The target is bacterial pyrimidine/purine nucleoside phosphorylase: MSQFTNVAITKEANIYFDGNVTSRSVHFADGTKKTLGIMLPGDYEFNTGAKELMEILSGDLEIQLVGEEWRKISAGESFEVPANSSFKLKIYKITDYCCSFLG

The starting nanobody, numbered sequentially along its chain: QVQLVETGGGLVQPGGSLRLSCTASGFTLSDYSMNWVRQAPGKGLEWLSGIDGVDGGTYYVDSVKGRFTISRDNAKNTLYLQMNSLQPDDTAVYFCARARPNRHFTLPGIDYWGQGTQVTVSS

The predicted pose of the binder on its target:
């Protein structure tokens, strides 16, 4: 069971799409930030500001990056999304994720 | 005091383009999720697009994807909406809107509104 230690957590949850996607912001001592969250089943399209690393802790989904085919992502896998880009998700089961913002 | 002032509306022919601006004062725009919302004549409010204060990510309602682009200039504390390929049913008052902290991409999350700017698409 993975965990973060010595972090600050913003108590108020980030609420997206009326609760279909949620997260909490985790602040590390070195100034970096991650979010821990839940995505409910559904189809989503996101556009990135910063480059992101998405780690899938549990769930069942497919992802499509710009210019690429749909591919399956299973629990324990991760994917990166370039800055200022987009990606589409098909979420089949409640999905638990960690998002890192990679500048 | 929190203020949002929209500019850039006007009359445009079908297929045309407009860029809306929203200058924010009383807060740092990049600390909040910012939104564009419109209201067509005799209709309810329609959320269109947002830019996330958490990471700068953007989202669009399906009807405007590919035609509208939300952006911001943090140095000018200004939000933009570039509107291309405008059609008559895009005619509406367009509002710049600030979400409450940690609320993203929903009408219920909005706590401050601009006065709106009229966009009219007509030949």
């Amino acid at each position: 069971m993975s965990q973060f230690t010595n972090v600050a957590i913003t108590k108020e949850a980030n609420i997206y799409f009326d609760g279909n996607v949620t997260s909490r912001s985790v602040h590390f001592a070195d100034g970096t930030k991650k979010t821990l969250g839940i995505m409910l089943p559904g189809d989503y399209e996101f556009n990135t500001g910063a480059k992101e690393l998405m780690e899938i802790l549990s769930g069942d989904l497919e992802i499509q990056l710009v210019g690429e085919e749909w591919r399956k992502i299973s629990a324990g896998e991760s994917f990166e999304v370039p800055a200022n880009s987009s990606f589409k998700l098909k979420i089949y089961k409640i999905t638990d994720y960690c998002c890192s913002f990679l500048g | 005091q929190v203020q949002l002032v929209e500019t850039g509306g006007g009359l445009v022919q079908p297929g045309g383009s407009l860029r809306l601006s929203c200058t924010a004062s009383g807060f740092t725009l990049s600390d909040y999720s910012m939104n564009w919302v419109r209201q067509a004549p005799g209709k309810g409010l329609e959320w269109l697009s947002g830019i996330d204060g958490v990471d700068g990510g953007t989202y669009y309602v399906d009807s405007v994807k590919g035609r509208f682009t939300i952006s911001r200039d943090n140095a000018k504390n200004t939000l933009y909406l570039q509107m291309n390929s405008l059609q008559p049913d895009d005619t509406a008052v367009y509002f710049c809107a600030r979400a409450r902290p940690n609320r993203h991409f929903t009408l219920p999350g909005i706590d401050y509104w601009g006065q709106g700017t009229q966009v009219t698409v007509s030949s």

All structures and binding effects here are computed predictions, not measurements.

The first candidate carries D55L and N102R, and the predicted verdict is an impaired binder. In the starting design, our reference, CDR2 Asp55 lies against target Phe101, close to the like-charged Glu52. CDR3 Asn102 contacts target Glu12 and Ala13 and hydrogen bonds to Ile15, backbone to backbone. The variant cannot be placed reliably, so its contacts offer no explanation.

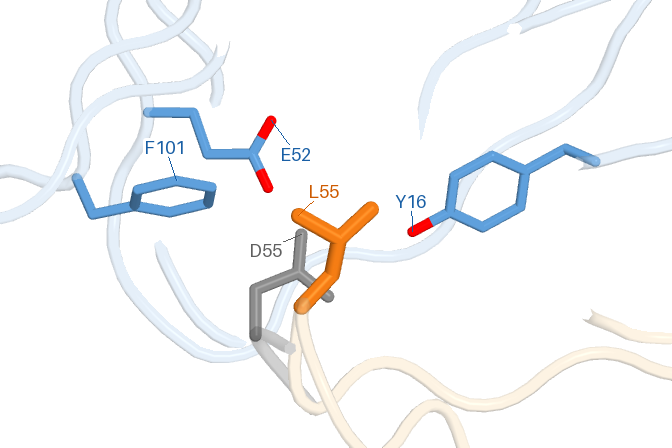
D55L beside target Tyr16, Glu52 and Phe101, with the old side chain gray, the new one orange and target residues blue. Here and below, any dashes link polar atoms that lie close in one sampled model; a bond that most other predictions lack is treated as absent in the text.

The V54Y and N102G candidate's predicted engagement with the target remains steady. In CDR2, Tyr54 lies against target Lys33 and Phe101 and hydrogen bonds to the Lys33 backbone. Meanwhile, binder positions 102 and 104 lose their backbone bonds to target Ile15, so gains and losses may cancel. The reference stays.

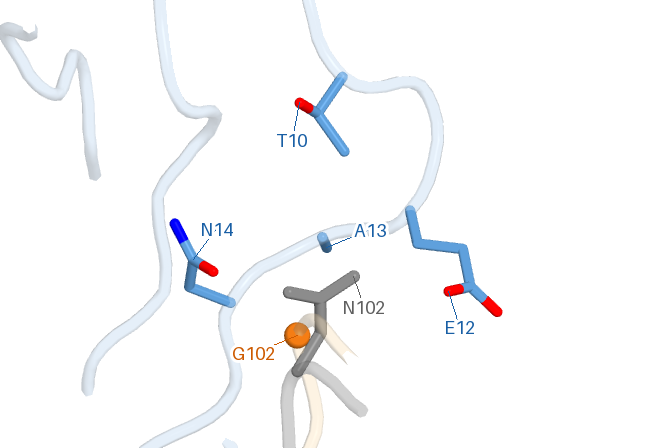
N102G beside target Thr10, Glu12, Ala13 and Asn14.

For V54G with N102Q, we'd expect weaker binding than the reference's. Val54 donates or accepts its hydrogen bond with target Lys33 through its backbone, which glycine could also do. Added loop flexibility may be the cost, but no dependable complex emerges to test that.

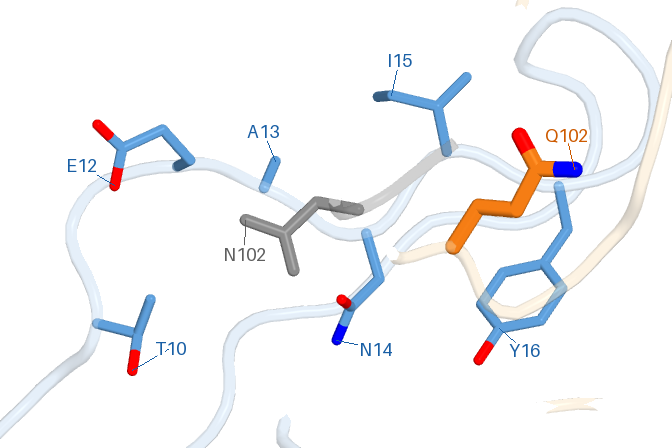
N102Q laid onto the earlier pose, with target Thr10 and Glu12 through Tyr16.

With D55N and N102Y, the binder's predicted affinity rises. Asn55 keeps the contact with target Phe101 and now hydrogen bonds to Glu52 and to the backbone of Asn47, Gly49 and Ala50. Tyr102 preserves the backbone bond to target Ile15. The nanobody shifts, bringing its Tyr59 onto target Asn47 and giving up the salt bridge between framework Lys65 and target Glu45. Trading charge repulsion for an amide's hydrogen bonds plausibly helps, though this candidate cannot separate the swaps. Both enter the new reference.

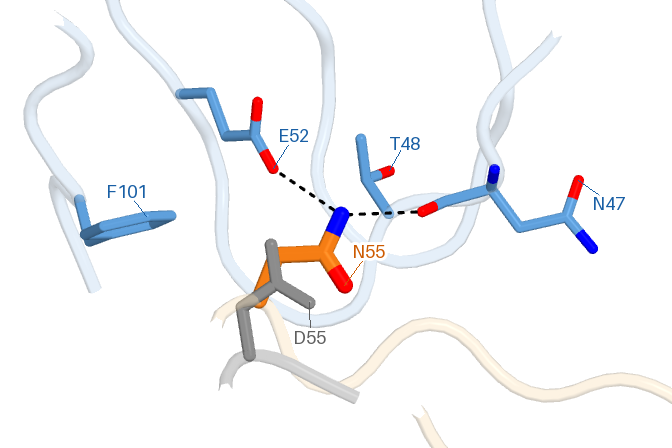
D55N beside target Asn47, Thr48, Glu52 and Phe101.

Next come V54Y and H104Y, and the predicted verdict is a severely impaired binder. In the reference, Val54 contacts target Asn14 and Lys33, while His104 has no consistent partner. The variant finds no clear docking position. Tyr54 appeared earlier without a net penalty, so either Tyr104 or the shifted interface could account for the difference.

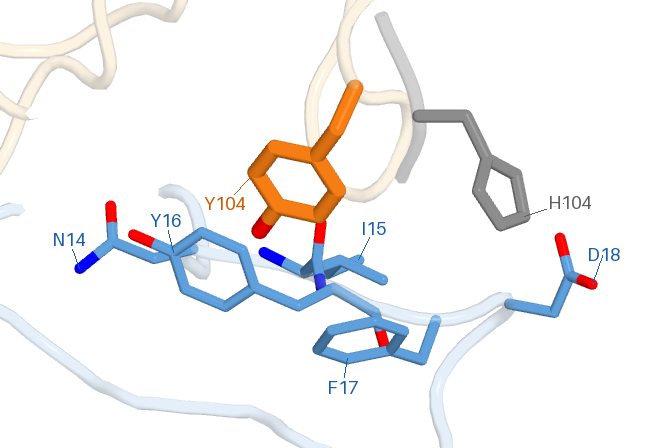
H104Y laid onto the earlier pose, with target Asn14 through Asp18.

The R103E candidate's engagement is predicted to hold steady. Arginine and glutamate alike only graze target Ile15, suggesting that charge matters little at this CDR3 position. Binder Tyr102 gains a contact with target Glu12 as binder Val54 loses one with target Asn14. The swap is not kept.

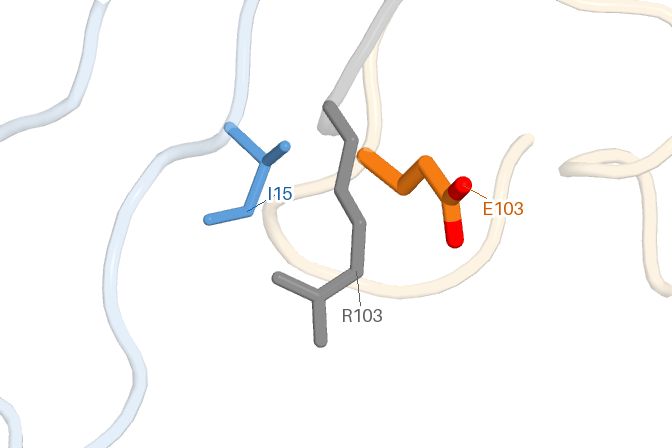
R103E beside target Ile15, with the old binder laid onto the new pose.

For V54I with G57H, we'd expect binding to be weaker than the reference's. CDR2 Gly57 skims target Asn47 through Gly49, whereas His57 hydrogen bonds to Glu52. However, the binder moves: its Ile54 lacks the bond to target Lys33, and its Asn55 and Tyr59 lose theirs to the target's Asn47 backbone. The new contact apparently does not repay those losses.

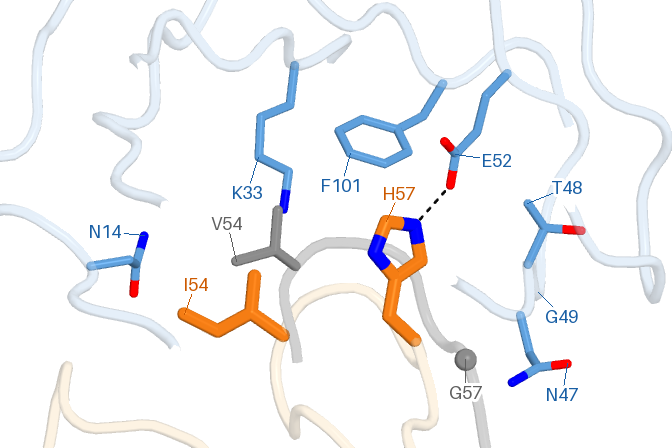
G57H and V54I with target Asn14, Lys33, Asn47 through Gly49, Glu52 and Phe101.

Y32I modifies CDR1, and the binder's computed affinity rises. Neither side chain contacts the target consistently, but binder His104 gains a hydrogen bond to the backbone of target Ile15. The effect may be indirect, through the seating of CDR3. Ile32 joins the reference.

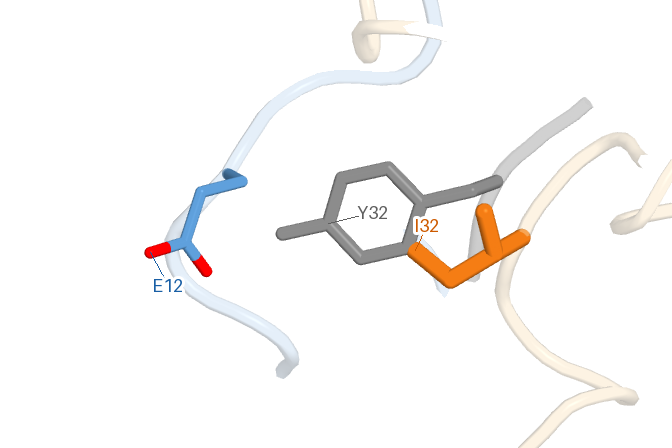
Y32I shown with target Glu12.

The next candidate pairs D52K with G57H, and the predicted verdict is a greatly impaired binder. CDR2 Asp52 normally rests against target Tyr16 and hydrogen bonds to it. Lysine cannot accept such a bond, and histidine adds bulk near target Asn47. Either could hurt, and there is no reliable complex to distinguish them.

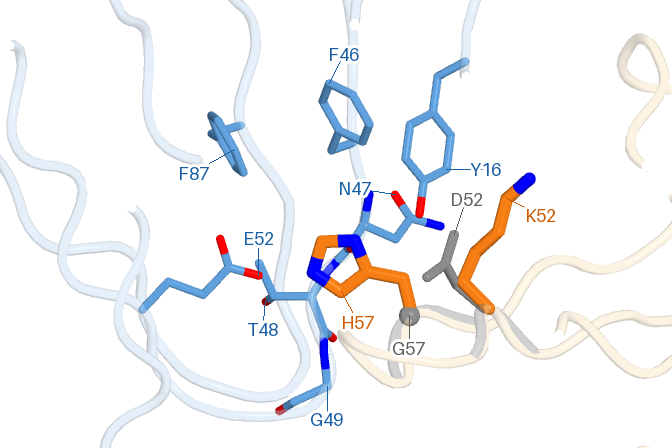
D52K and G57H laid onto the earlier pose, with target residues including Tyr16, Asn47 and Glu52.

The S30F and Y59F candidate's predicted engagement fades sharply. CDR1 position 30 has no lasting target contact before or after. In CDR2, Phe59 loses tyrosine's hydrogen bond to the backbone of target Asn47 and most of its contact there. The missing hydroxyl is the likelier cause, although it is not tested alone.

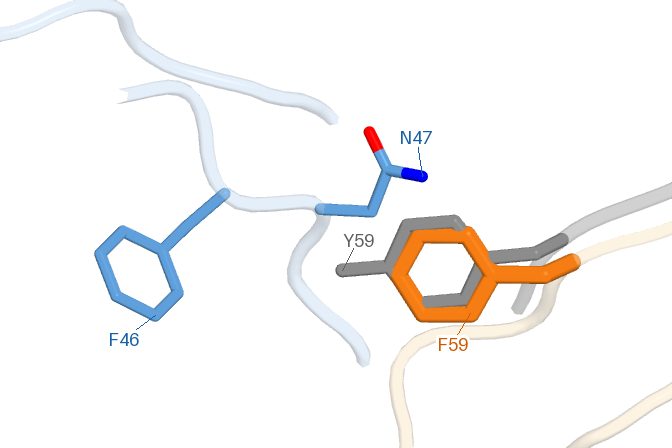
Y59F beside target Phe46 and Asn47.

For G57R with H104I, we'd expect much weaker binding than the reference's. His104 had bonded to the backbone of target Ile15 and leaned on Tyr16, while Gly57 lay beside target Asn47 through Gly49. Lost polarity and added bulk are both plausible causes, but the variant's placement is uncertain.

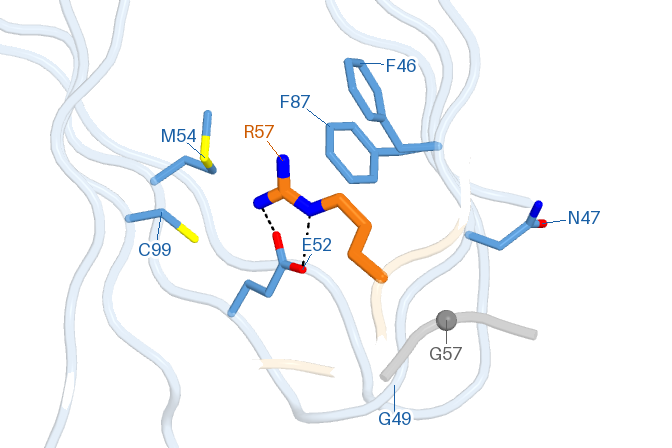
G57R with target residues including Phe46, Asn47, Gly49 and Glu52.

With N55D alone, predicted affinity falls steeply. Asn55's hydrogen bonds to target Glu52 and the nearby backbone give way to an ill-defined complex. Aspartate is almost the same size, so its negative charge beside Glu52 and its lack of an amide donor probably explain the loss.

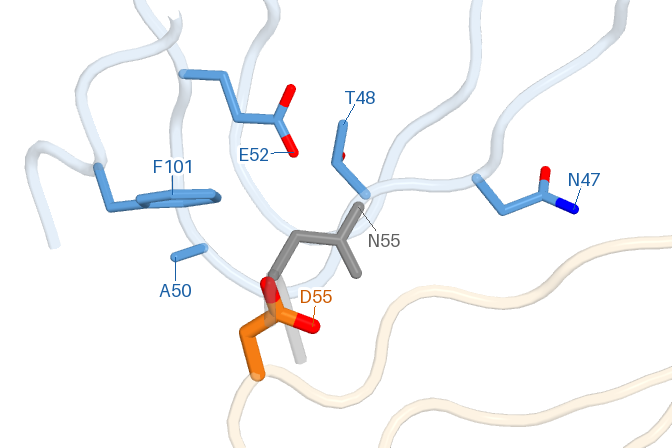
N55D beside target Asn47, Thr48, Ala50, Glu52 and Phe101.

For the S30F and Y59V candidate, the predicted verdict is an impaired binder. Phe30 now reaches target His27, but the short Val59 only brushes target Asn47, and binder Thr58 loses its backbone bond to that residue. This again suggests that the grip on Asn47 matters.

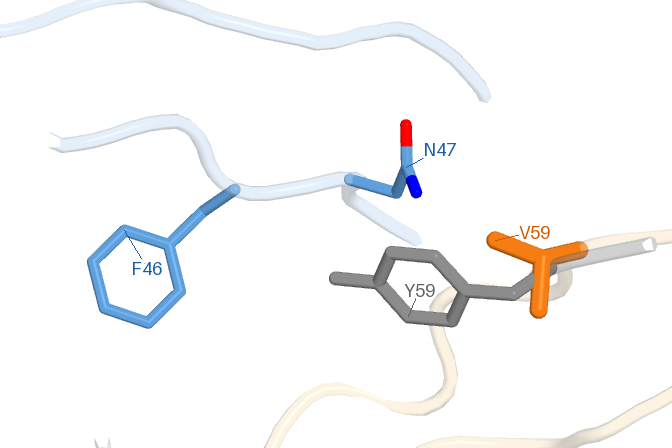
Y59V beside target Phe46 and Asn47.

The Y102N candidate's engagement is expected to fade. Both residues rest against target Ile15, so the contacts do not explain why tyrosine fares better.

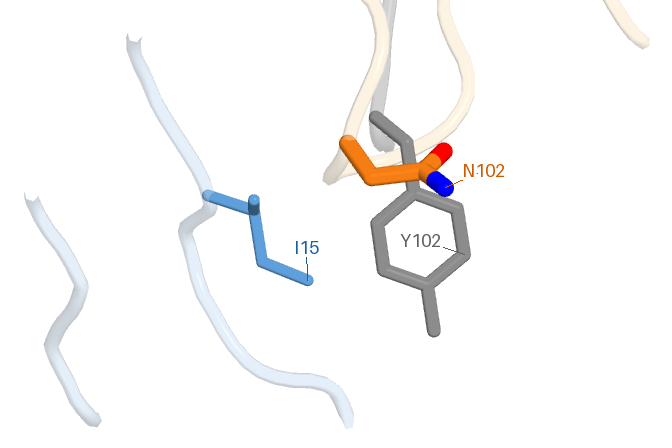
Y102N beside target Ile15.

For Y59R with Y102V, we'd expect binding far weaker than the reference's. The swaps remove the tyrosines facing target Asn47 and Ile15, respectively, and no convincing bound arrangement remains. That fits the other replacements of Tyr59, though Val102 may contribute.

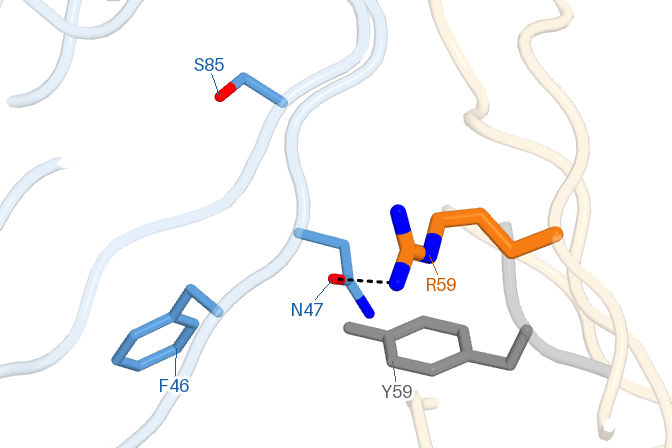
Y59R beside target Phe46, Asn47 and Ser85.

G56Y and G57S modify CDR2, and modelled affinity falls sharply. Where the glycines made only glancing contact, Tyr56 hydrogen bonds to target Lys33 and Ser57 meets target Asn47 and Thr48. Yet binder Thr58 and Tyr59 lose their bonds to Asn47, suggesting that side chains here disturb the loop's fit.

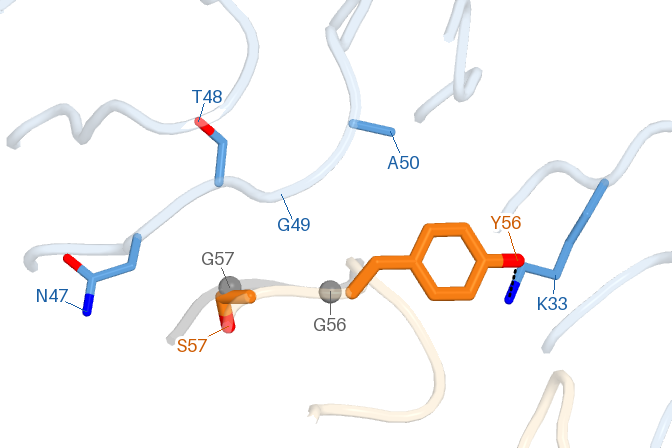
G57S and G56Y with target Lys33 and Asn47 through Ala50.

Next is G56A, and the predicted verdict is an impaired binder. Alanine, like glycine, only skims target Gly49. Farther off, binder Pro101 gains contact with target Glu12, while binder His104 loses its bond to target Ile15. The local contacts explain little, though the loop may need glycine's backbone freedom.

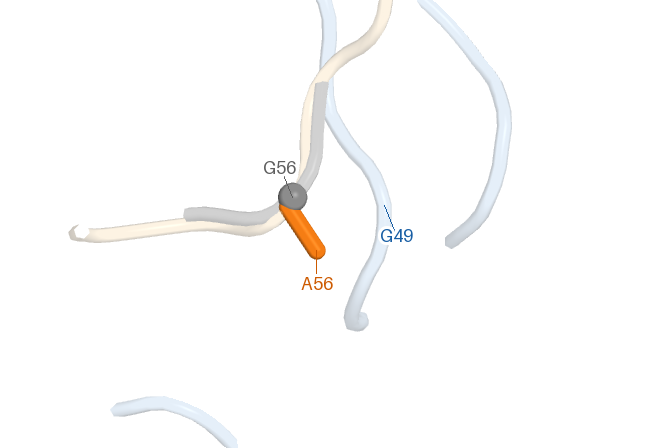
G56A beside target Gly49.

The Y102G and T106E candidate's predicted engagement intensifies greatly. Where Tyr102 leaned on target Ile15, Gly102 makes a backbone-to-backbone hydrogen bond, and binder Pro101 settles against target Glu12. Glycine may let CDR3 fit more closely, although it brought no net gain alongside V54Y in the starting design. Position 106 has no consistent contact before or after, but glutamate could act indirectly, so neither swap takes sole credit. Both are kept.

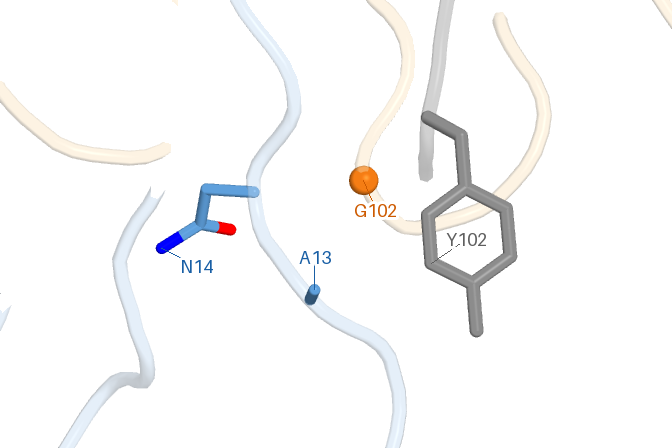
Y102G beside target Ala13 and Asn14, with the old binder laid onto the new pose.

This candidate is the best overall, carrying Y32I, D55N, N102G and T106E, and is predicted to bind far better than the start, with a confidently modelled interface.

Its sequence: QVQLVETGGGLVQPGGSLRLSCTASGFTLSDISMNWVRQAPGKGLEWLSGIDGVNGGTYYVDSVKGRFTISRDNAKNTLYLQMNSLQPDDTAVYFCARARPGRHFELPGIDYWGQGTQVTVSS

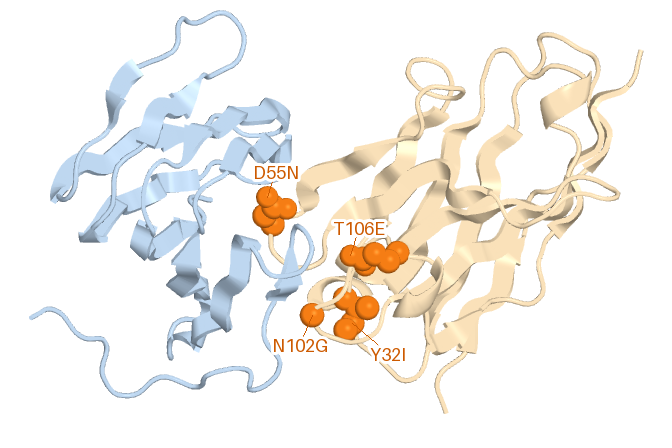
The final complex, with the target pale blue, the binder pale orange and side chains that differ from the start as orange spheres.

The predictions favor a binder that holds this target through CDR2 and CDR3, largely by hydrogen bonding to its backbone. In CDR2, the clearest preference is a neutral amide, Asn55, facing target Glu52 and the Asn47 to Ala50 stretch. Binder Tyr59, with its hydroxyl, and the Thr58 backbone hold target Asn47. Binder Asp52 supplies a polar partner for target Tyr16, and a compact Val54 fits beside target Asn14 and Lys33.

In CDR3, the predictions favor Gly102 and His104 bonding to the backbone of target Ile15, with Pro101 against target Glu12, while position 103 tolerates either charge. Without steady contacts of their own, Ile32 is favored over tyrosine, and Glu106 is favored in combination with Gly102. The models argue against a negative charge at 55 or a side chain at 56 and, from paired swaps only, against replacing Asp52, Gly57, Tyr59 or His104. New side-chain contacts appear to be a poor trade when they cost the binder its hydrogen bonds around target Asn47.